# A minibinder for a Helicobacter pylori restriction endonuclease subunit S

A phenylalanine stands out from a helix in the middle of this site, with tyrosines and a tryptophan nearby and charged side chains around them. The target is restriction endonuclease subunit S from Helicobacter pylori, possibly a single domain of it, and the binder is a 91-residue minibinder. All structures here are models, and every effect on binding is predicted from them rather than measured.

Target sequence: MDALTTPSNWQKVRLGDIFFITAGGDLSKPHYSNTKQSDFNYPIYSNAIEKKGLYGYSSFFIIKNKSITITSRGTIGVAFFRDYPYVPIGRLLVLQPKISNIDCRFYTEYINSKVKFNTEQTTIPQLTIPKVALC

Starting binder sequence: GPQAAFLRTFAELMDYVVAVLGETEELRSMRRAGIRLGRERKTEELRELLAAIARYVIHREDQITAGEFARIHDLVAALFSLTDEIKRELQ

Folding the sequences together gives this model.
Amino acid sequence: MDALTTPSNWQKVRLGDIFFITAGGDLSKPHYSNTKQSDFNYPIYSNAIEKKGLYGYSSFFIIKNKSITITSRGTIGVAFFRDYPYVPIGRLLVLQPKISNIDCRFYTEYINSKVKFNTEQTTIPQLTIPKVALC
Amino acid sequence: GPQAAFLRTFAELMDYVVAVLGETEELRSMRRAGIRLGRERKTEELRELLAAIARYVIHREDQITAGEFARIHDLVAALFSLTDEIKRELQ
Repeated sequence: MDALTTPSNWQKVRLGDIFFITAGGDLSKPHYSNTKQSDFNYPIYSNAIEKKGLYGYSSFFIIKNKSITITSRGTIGVAFFRDYPYVPIGRLLVLQPKISNIDCRFYTEYINSKVKFNTEQTTIPQLTIPKVALC
Repeated sequence: GPQAAFLRTFAELMDYVVAVLGETEELRSMRRAGIRLGRERKTEELRELLAAIARYVIHREDQITAGEFARIHDLVAALFSLTDEIKRELQ
């Protein structure tokens, strides 16, 4: 669906129009454990699909609030909902809502169902949402 | 409480989805599951069911209006919040 064919009460937007998008950095080895421990209890997520990307556990977190991660390497474009503080690594994309009427769990399903990620890419992924959600 | 609020809001969601998309055996099955899981306070299974209902509607977005989609989103979001409240009560 594009702007010329989109019904009048829907709007085509880029993911960056409704989410803040950041990317995971490098693994911090001093703060890493491959098992969960009392001092290493925040999940670290990578671009893997297995175990929803769980790579290990960190002594700190970077992302605290509900968010969506999207794989940017390997199998590109797979969304997971995150509901516990974590560390994203390996350029894993992190989406946090810009606007108050975006539910991350619902939009995880929307992204996996409707949003196509182009591996050759200059094209920013787009989606179509109700105009009332933008208010 | 949040369990009673869940059951009321879930009935509202399922009635609305049926009203806008028509009743199917899949929707009847999901309604029965949500009532049972809500009564049993099976919060992990409730989250999976809500995700499945979301997917059901998203896959059929071309059959509904933007207003209908927005209302379904808001009901599902409220139900996710209520499952979180139920979980906190169980802890």

That phenylalanine is the target's F106, which shares its helix with R105, Y107, E109, Y110, S113 and K114. The target's W10 and P130 lie on strands, and D103 on a loop just before the helix. The binder covers this surface with its helices 3 and 4. Each design mutates the reference, meaning the best binder up to that point, and is compared with it.

## Helix 4 and the loop before it

The first design combines A77G and L90Q. Both sit on binder helix 4, where A77 rests against the target's D103 and L90 makes no lasting contact with the target. The pair is expected to leave affinity essentially intact. G77 only grazes D103, Q90 stays out of the interface, and the binder's D84 picks up a salt bridge to the target's K66. The alanine's methyl group seems to contribute little, and neither mutation is kept.

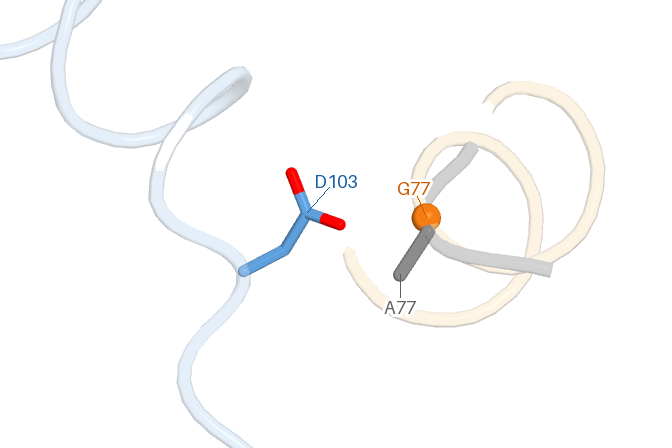
Binder mutation A77G beside the target's D103, with the old side chain in gray, the new one in orange and target residues in blue. These views use one predicted model apiece and draw its polar contacts as dashes; the text follows the consensus of the predictions, so the two can differ.

F69V changes a helix 4 residue whose ring lies among the target's W10, F106, Y110 and P130. Benchmarked against the reference, the variant ranks far lower for predicted binding. V69 holds no consistent contact with the target, and the binder's A66 also loses touch with the target's N9 and P130. Valine is hydrophobic but probably too short to reach into this aromatic pocket, so F69 stays.

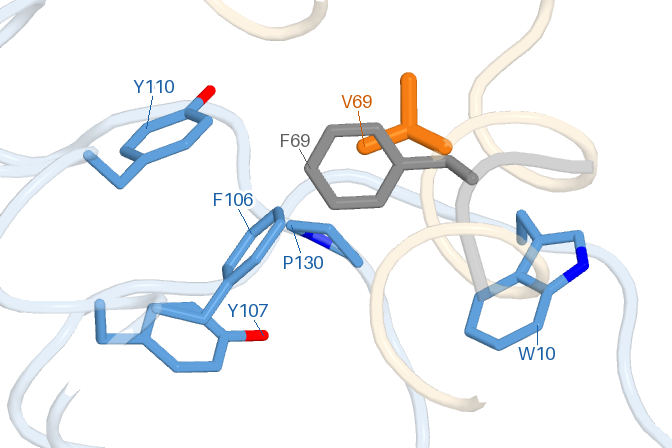
F69V in the binder, shown with the target's W10, F106, Y107, Y110 and P130.

I64T falls in the binder loop between helices 3 and 4, where the isoleucine just brushes the target's W10. In this variant, modelled recognition of the target is about the same. Threonine is similarly peripheral, which suggests that its polarity matters little here. The reference is unchanged.

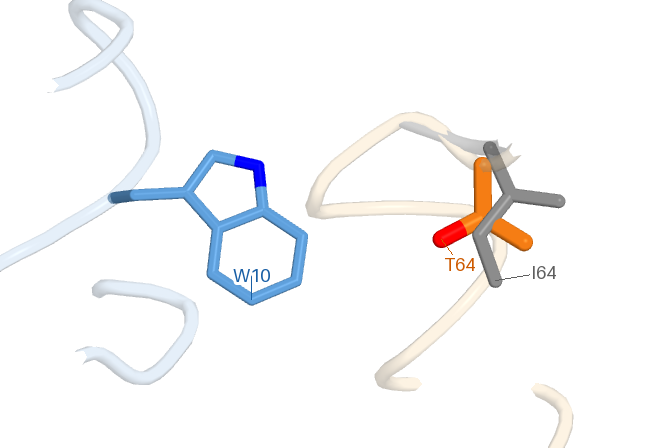
I64T in the binder loop, near the target's W10.

A77V enlarges the binder alanine that sits against the target's D103. The substitution reduces predicted affinity and is dropped. V77 still touches D103, but the binder's H73, one turn away, loses its hydrogen bond to the D103 backbone and its packing with D103 and the target's Y107. Valine branches right beside the main chain, and bulk in that place may nudge the helix away from the target loop.

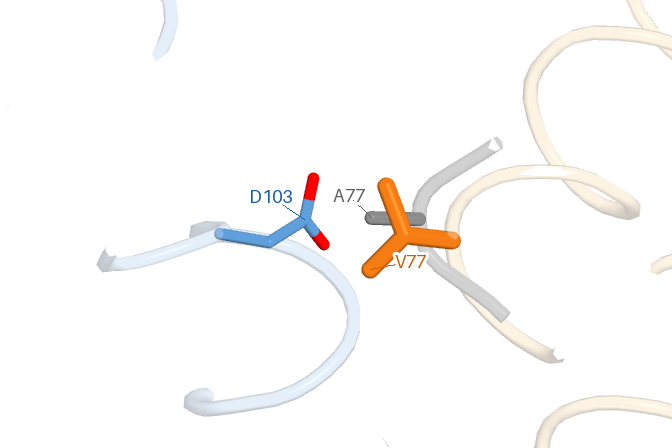
Binder mutation A77V next to the target's D103.

The next design pairs A77D with F80L, altering the helix 4 residues that meet the target's D103 and R105, respectively. Together they are expected to lower affinity sharply, and neither is retained. The model cannot place this binder reliably, so there are no new contacts to interpret. An aspartate facing D103 could be repelled, and leucine lacks a flat ring to lay against the arginine, but the two effects cannot be separated.

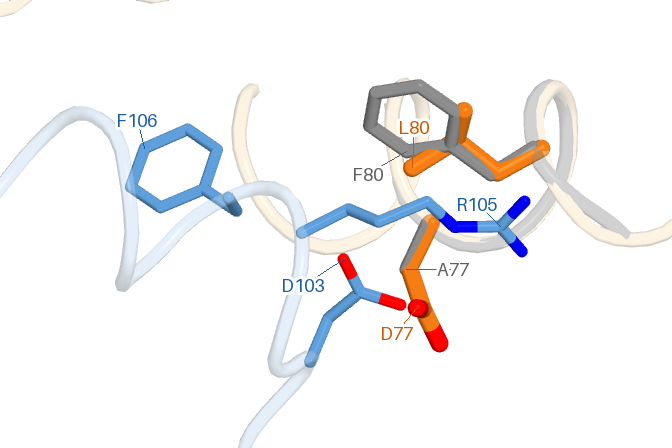
F80L and A77D, with the variant overlaid on the earlier design's pose, beside the target's D103, R105 and F106.

## Both binder helices along the target helix

I58R replaces a helix 3 isoleucine nestled among the target's F106, E109, Y110 and K114. Set against the reference, it ranks far lower for predicted binding and is discarded. No dependable bound arrangement emerges. Arginine might in principle pair with E109, but it would likely have to bury a long, charged side chain against aromatic rings and close to the positive K114.

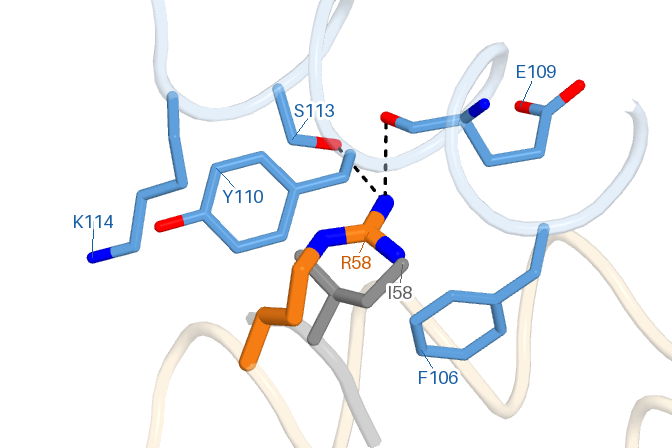
I58R in the binder, with the target's F106, E109, Y110, S113 and K114.

R55Y and F69P come together. The binder's R55, on helix 3, lies along the target's E109 and forms a salt bridge with it, while F69 occupies the aromatic pocket. In this variant, computed recognition is much poorer, and the reference stands. The binder's position on the target becomes uncertain. Proline removes the ring whose loss was already costly in F69V and may also distort helix 4. That could account for the result, leaving the effect of Y55 unknown.

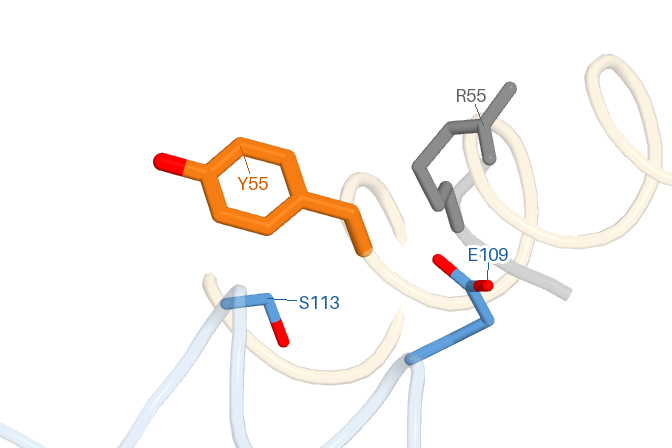
Binder mutation R55Y near the target's E109 and S113.

H73F alters the helix 4 histidine that hydrogen bonds to the backbone of the target's D103 and fits against D103, F106 and Y107. The substitution greatly reduces predicted affinity, so H73 remains. Again the model settles on no trustworthy placement. Phenylalanine is aromatic too, but it is larger and has no ring nitrogen to make the hydrogen bond. The position probably needs a polar atom as well as a close fit.

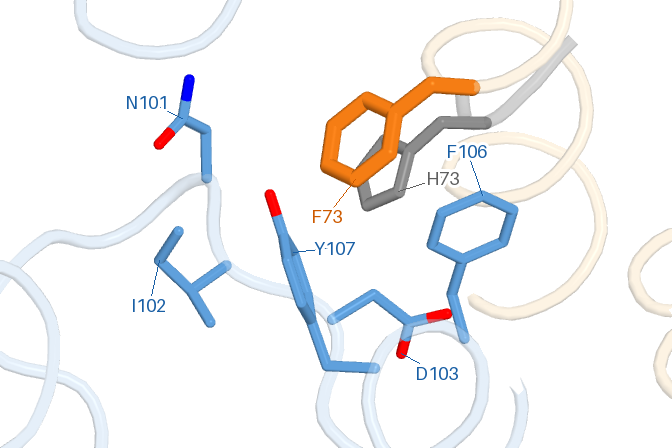
H73F in the binder, with the target's N101, I102, D103, F106 and Y107.

## The charged borders at target R105 and K114

R47Y changes a helix 3 arginine that sits close to the target's R105, positive charge beside positive charge. The mutation is expected to raise affinity, and this design becomes the reference. Y47 now lies against R105. Elsewhere, the binder's E61 gains packing with the target's Y110, and the binder's D84 switches its salt bridge from R105 to the target's K66. The likely benefit is that a repulsion gives way to an aromatic ring, a good partner for arginine's flat, charged end.

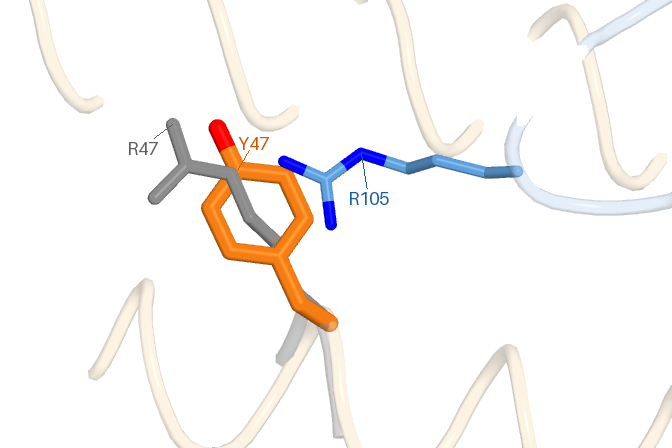
Binder mutation R47Y beside the target's R105.

E61M and I64L are then made together. The binder's E61, on helix 3, touches the target's Y110 and K114, with a hydrogen bond to the first and a salt bridge to the second, while I64 skims the target's W10. Compared with the reference, the variant ranks higher for predicted binding, and both mutations join R47Y in the new reference. M61 gives up the polar bonds but stays against Y110 and K114 and reaches W10 as well. L64 remains marginal. A flexible, nonpolar side chain may suit these rings and the lysine's hydrocarbon stem better than a carboxylate does, although no design tests E61M alone.

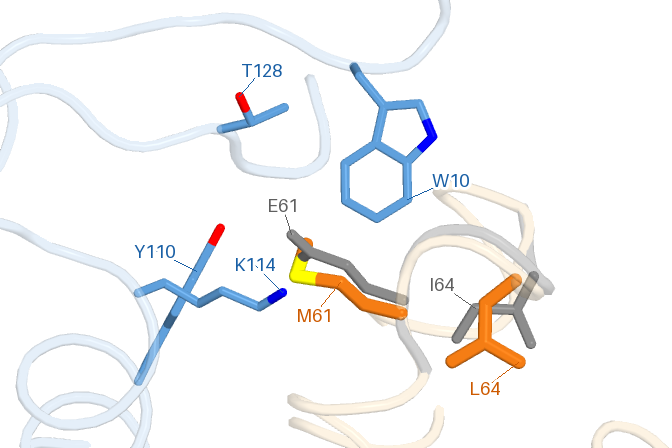
E61M and I64L in the binder, with the target's W10, Y110, K114 and T128.

Y47F and V76A trim the binder tyrosine against the target's R105 and a helix 4 valine against the target's F106. Predicted recognition is intact in this variant, which does not displace the reference. F47 and A76 keep the same partners, and the binder's F80 now also touches F106. The hydroxyl at position 47 appears dispensable, consistent with the ring making the useful contact.

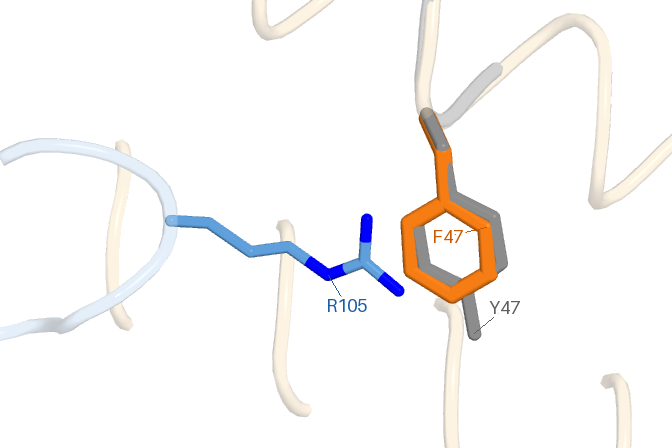
Binder mutation Y47F next to the target's R105.

A51E and F80D add acids to both binder helices, where A51 touches the target's E109 and F80 leans on the target's R105. The double substitution is roughly neutral with respect to predicted affinity and is not carried forward. Each new residue forms a salt bridge with R105, but E51 also sits near the target's E109, and D80 near the target's D103. Attraction and repulsion may cancel, since this arginine has acidic neighbours on both sides.

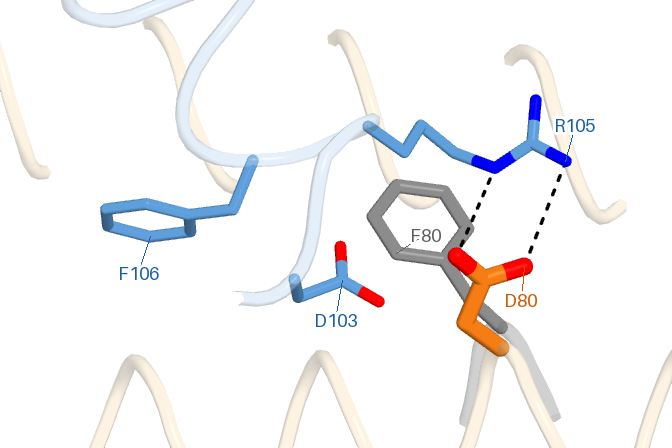
F80D in the binder, with the target's D103, R105 and F106.

## Around target F106, D103 and S113

V76I lengthens the helix 4 valine that touches the target's F106. It is expected to leave affinity about where it is, and V76 is retained. I76 meets the same ring and finds no further partner. Taken with the earlier alanine variant, this suggests that the position accepts nonpolar side chains of several sizes.

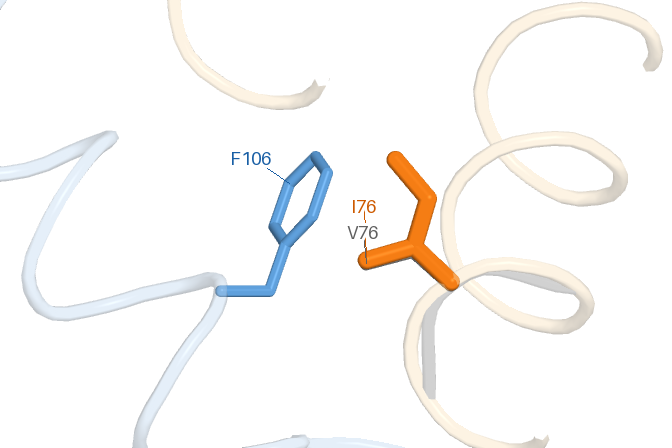
Binder mutation V76I against the target's F106.

I58V shortens the helix 3 residue set among the target's F106, E109, Y110 and K114. Benchmarked against the reference, it ranks about equally for predicted binding, so I58 stays. V58 loses E109 but keeps F106, Y110 and K114. Given the result with arginine, a compact nonpolar side chain seems to matter more here than its exact length.

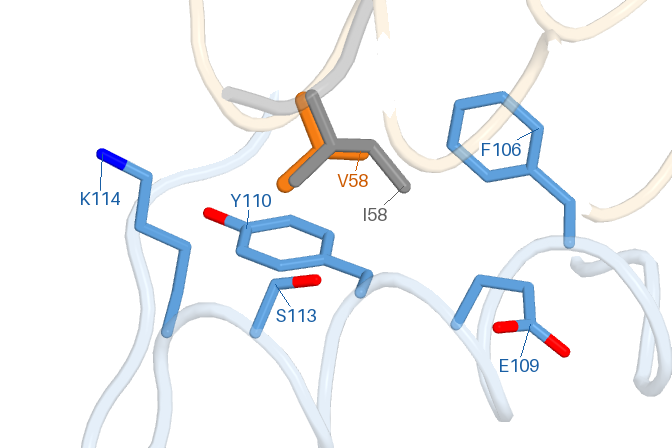
I58V in the binder, with the target's F106, E109, Y110, S113 and K114.

A77K puts a long, positive side chain in place of the binder alanine beside the target's D103. Modelled recognition is largely unchanged, and the mutation is not adopted. K77 touches D103 without forming a salt bridge and hydrogen bonds to the backbone of the target's S100, while the binder's H73 adds contact with the target's N101. Size alone therefore seems not to explain the A77V result. Lysine is unbranched and can probably bend away where valine cannot.

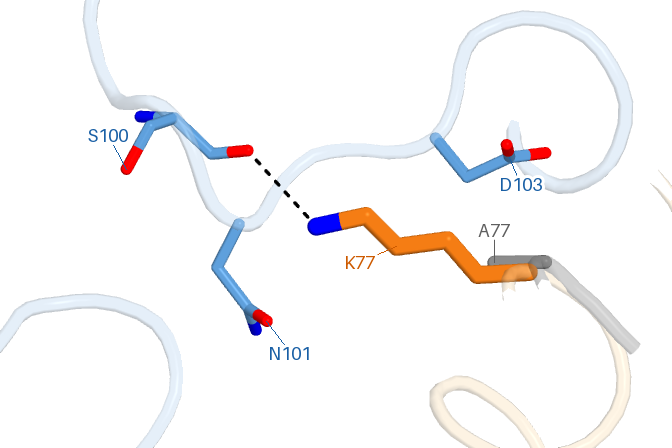
Binder mutation A77K with the target's S100, N101 and D103.

R55S and L64I remove the binder arginine paired with the target's E109 and restore the original loop residue at the edge of the target's W10. The combination is about neutral for predicted affinity, and the reference holds. S55 has only glancing contact with the target's E109 and S113, I64 stays peripheral, and the binder's H59 loses its hydrogen bond to S113. These polar links may be worth little because water competes for them. The tolerated return to isoleucine also points to M61 as the likelier source of the earlier gain.

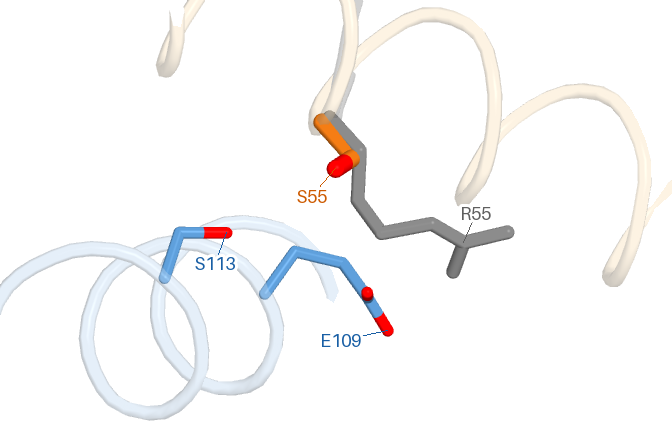
R55S in the binder, near the target's E109 and S113.

F69S and F80E replace the helix 4 rings that sit in the target's aromatic pocket and against its R105. The pair is expected to lower affinity steeply and is set aside. E80 forms salt bridges with the target's K66 and R105, though it lies near the negative D103. S69 has no stable contact, the binder's A66 and A70 lose the target's P130, and its M61 loses the target's K114. The emptied pocket is the probable cause, since F69V alone fares similarly and an acid at position 80 was tolerated alongside A51E.

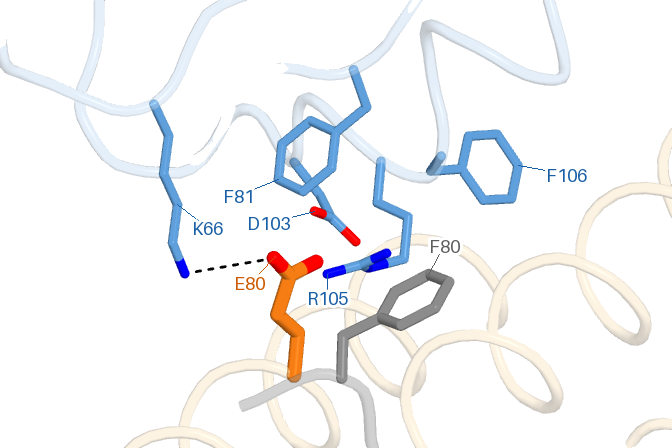
Binder mutation F80E with the target's K66, F81, D103, R105 and F106.

H59K and A77G change the helix 3 histidine that hydrogen bonds to the target's S113 and the helix 4 alanine against the target's D103. Measured against the reference in the model, the variant ranks about equally for binding, and neither mutation is kept. K59 loses the hydrogen bond and only brushes the target's K114, while G77 again makes faint contact with D103. The bond to S113 once more appears optional.

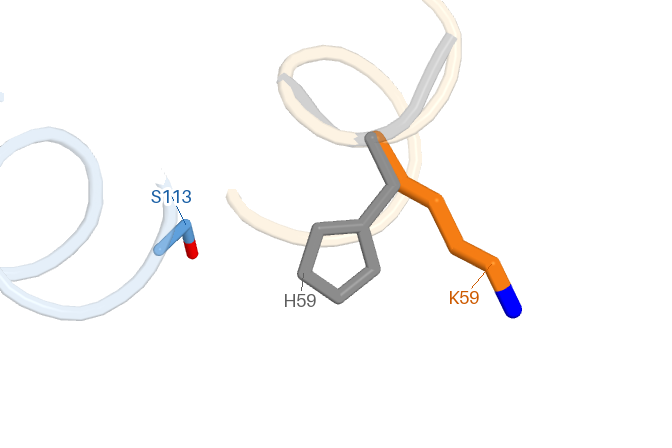
H59K in the binder, beside the target's S113.

## The whole interface

The best design carries R47Y, E61M and I64L, and it ranks far above the starting binder for predicted binding, with a confidently modelled interface.

Final binder sequence: GPQAAFLRTFAELMDYVVAVLGETEELRSMRRAGIRLGRERKTEELYELLAAIARYVIHRMDQLTAGEFARIHDLVAALFSLTDEIKRELQ

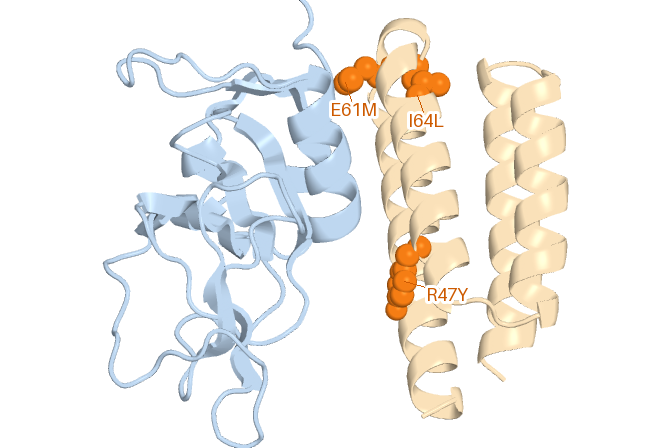
The final complex, with the target in pale blue, the binder in pale orange and the side chains that differ from the start as orange spheres.

The predictions favor a binder anchored around the target's F106. Binder position 69 calls for a large ring, as in phenylalanine, to fill the pocket that F106 forms with W10, Y110 and P130. Position 58 suits isoleucine or valine, and position 73 suits a histidine that can hydrogen bond to the target backbone around D103. At the borders, the models prefer an aromatic residue at binder position 47 against the target's R105, and probably methionine at 61 against the target's W10, Y110 and K114.

Binder positions 55, 59, 64 and 76 look more forgiving, and added salt bridges to the target's R105 bring no predicted gain in the designs that have them. The models argue against small residues or proline at binder position 69, arginine at 58 or 47, and phenylalanine at 73. Position 77 accepts glycine, alanine or lysine, but valine, and possibly aspartate, should be avoided there.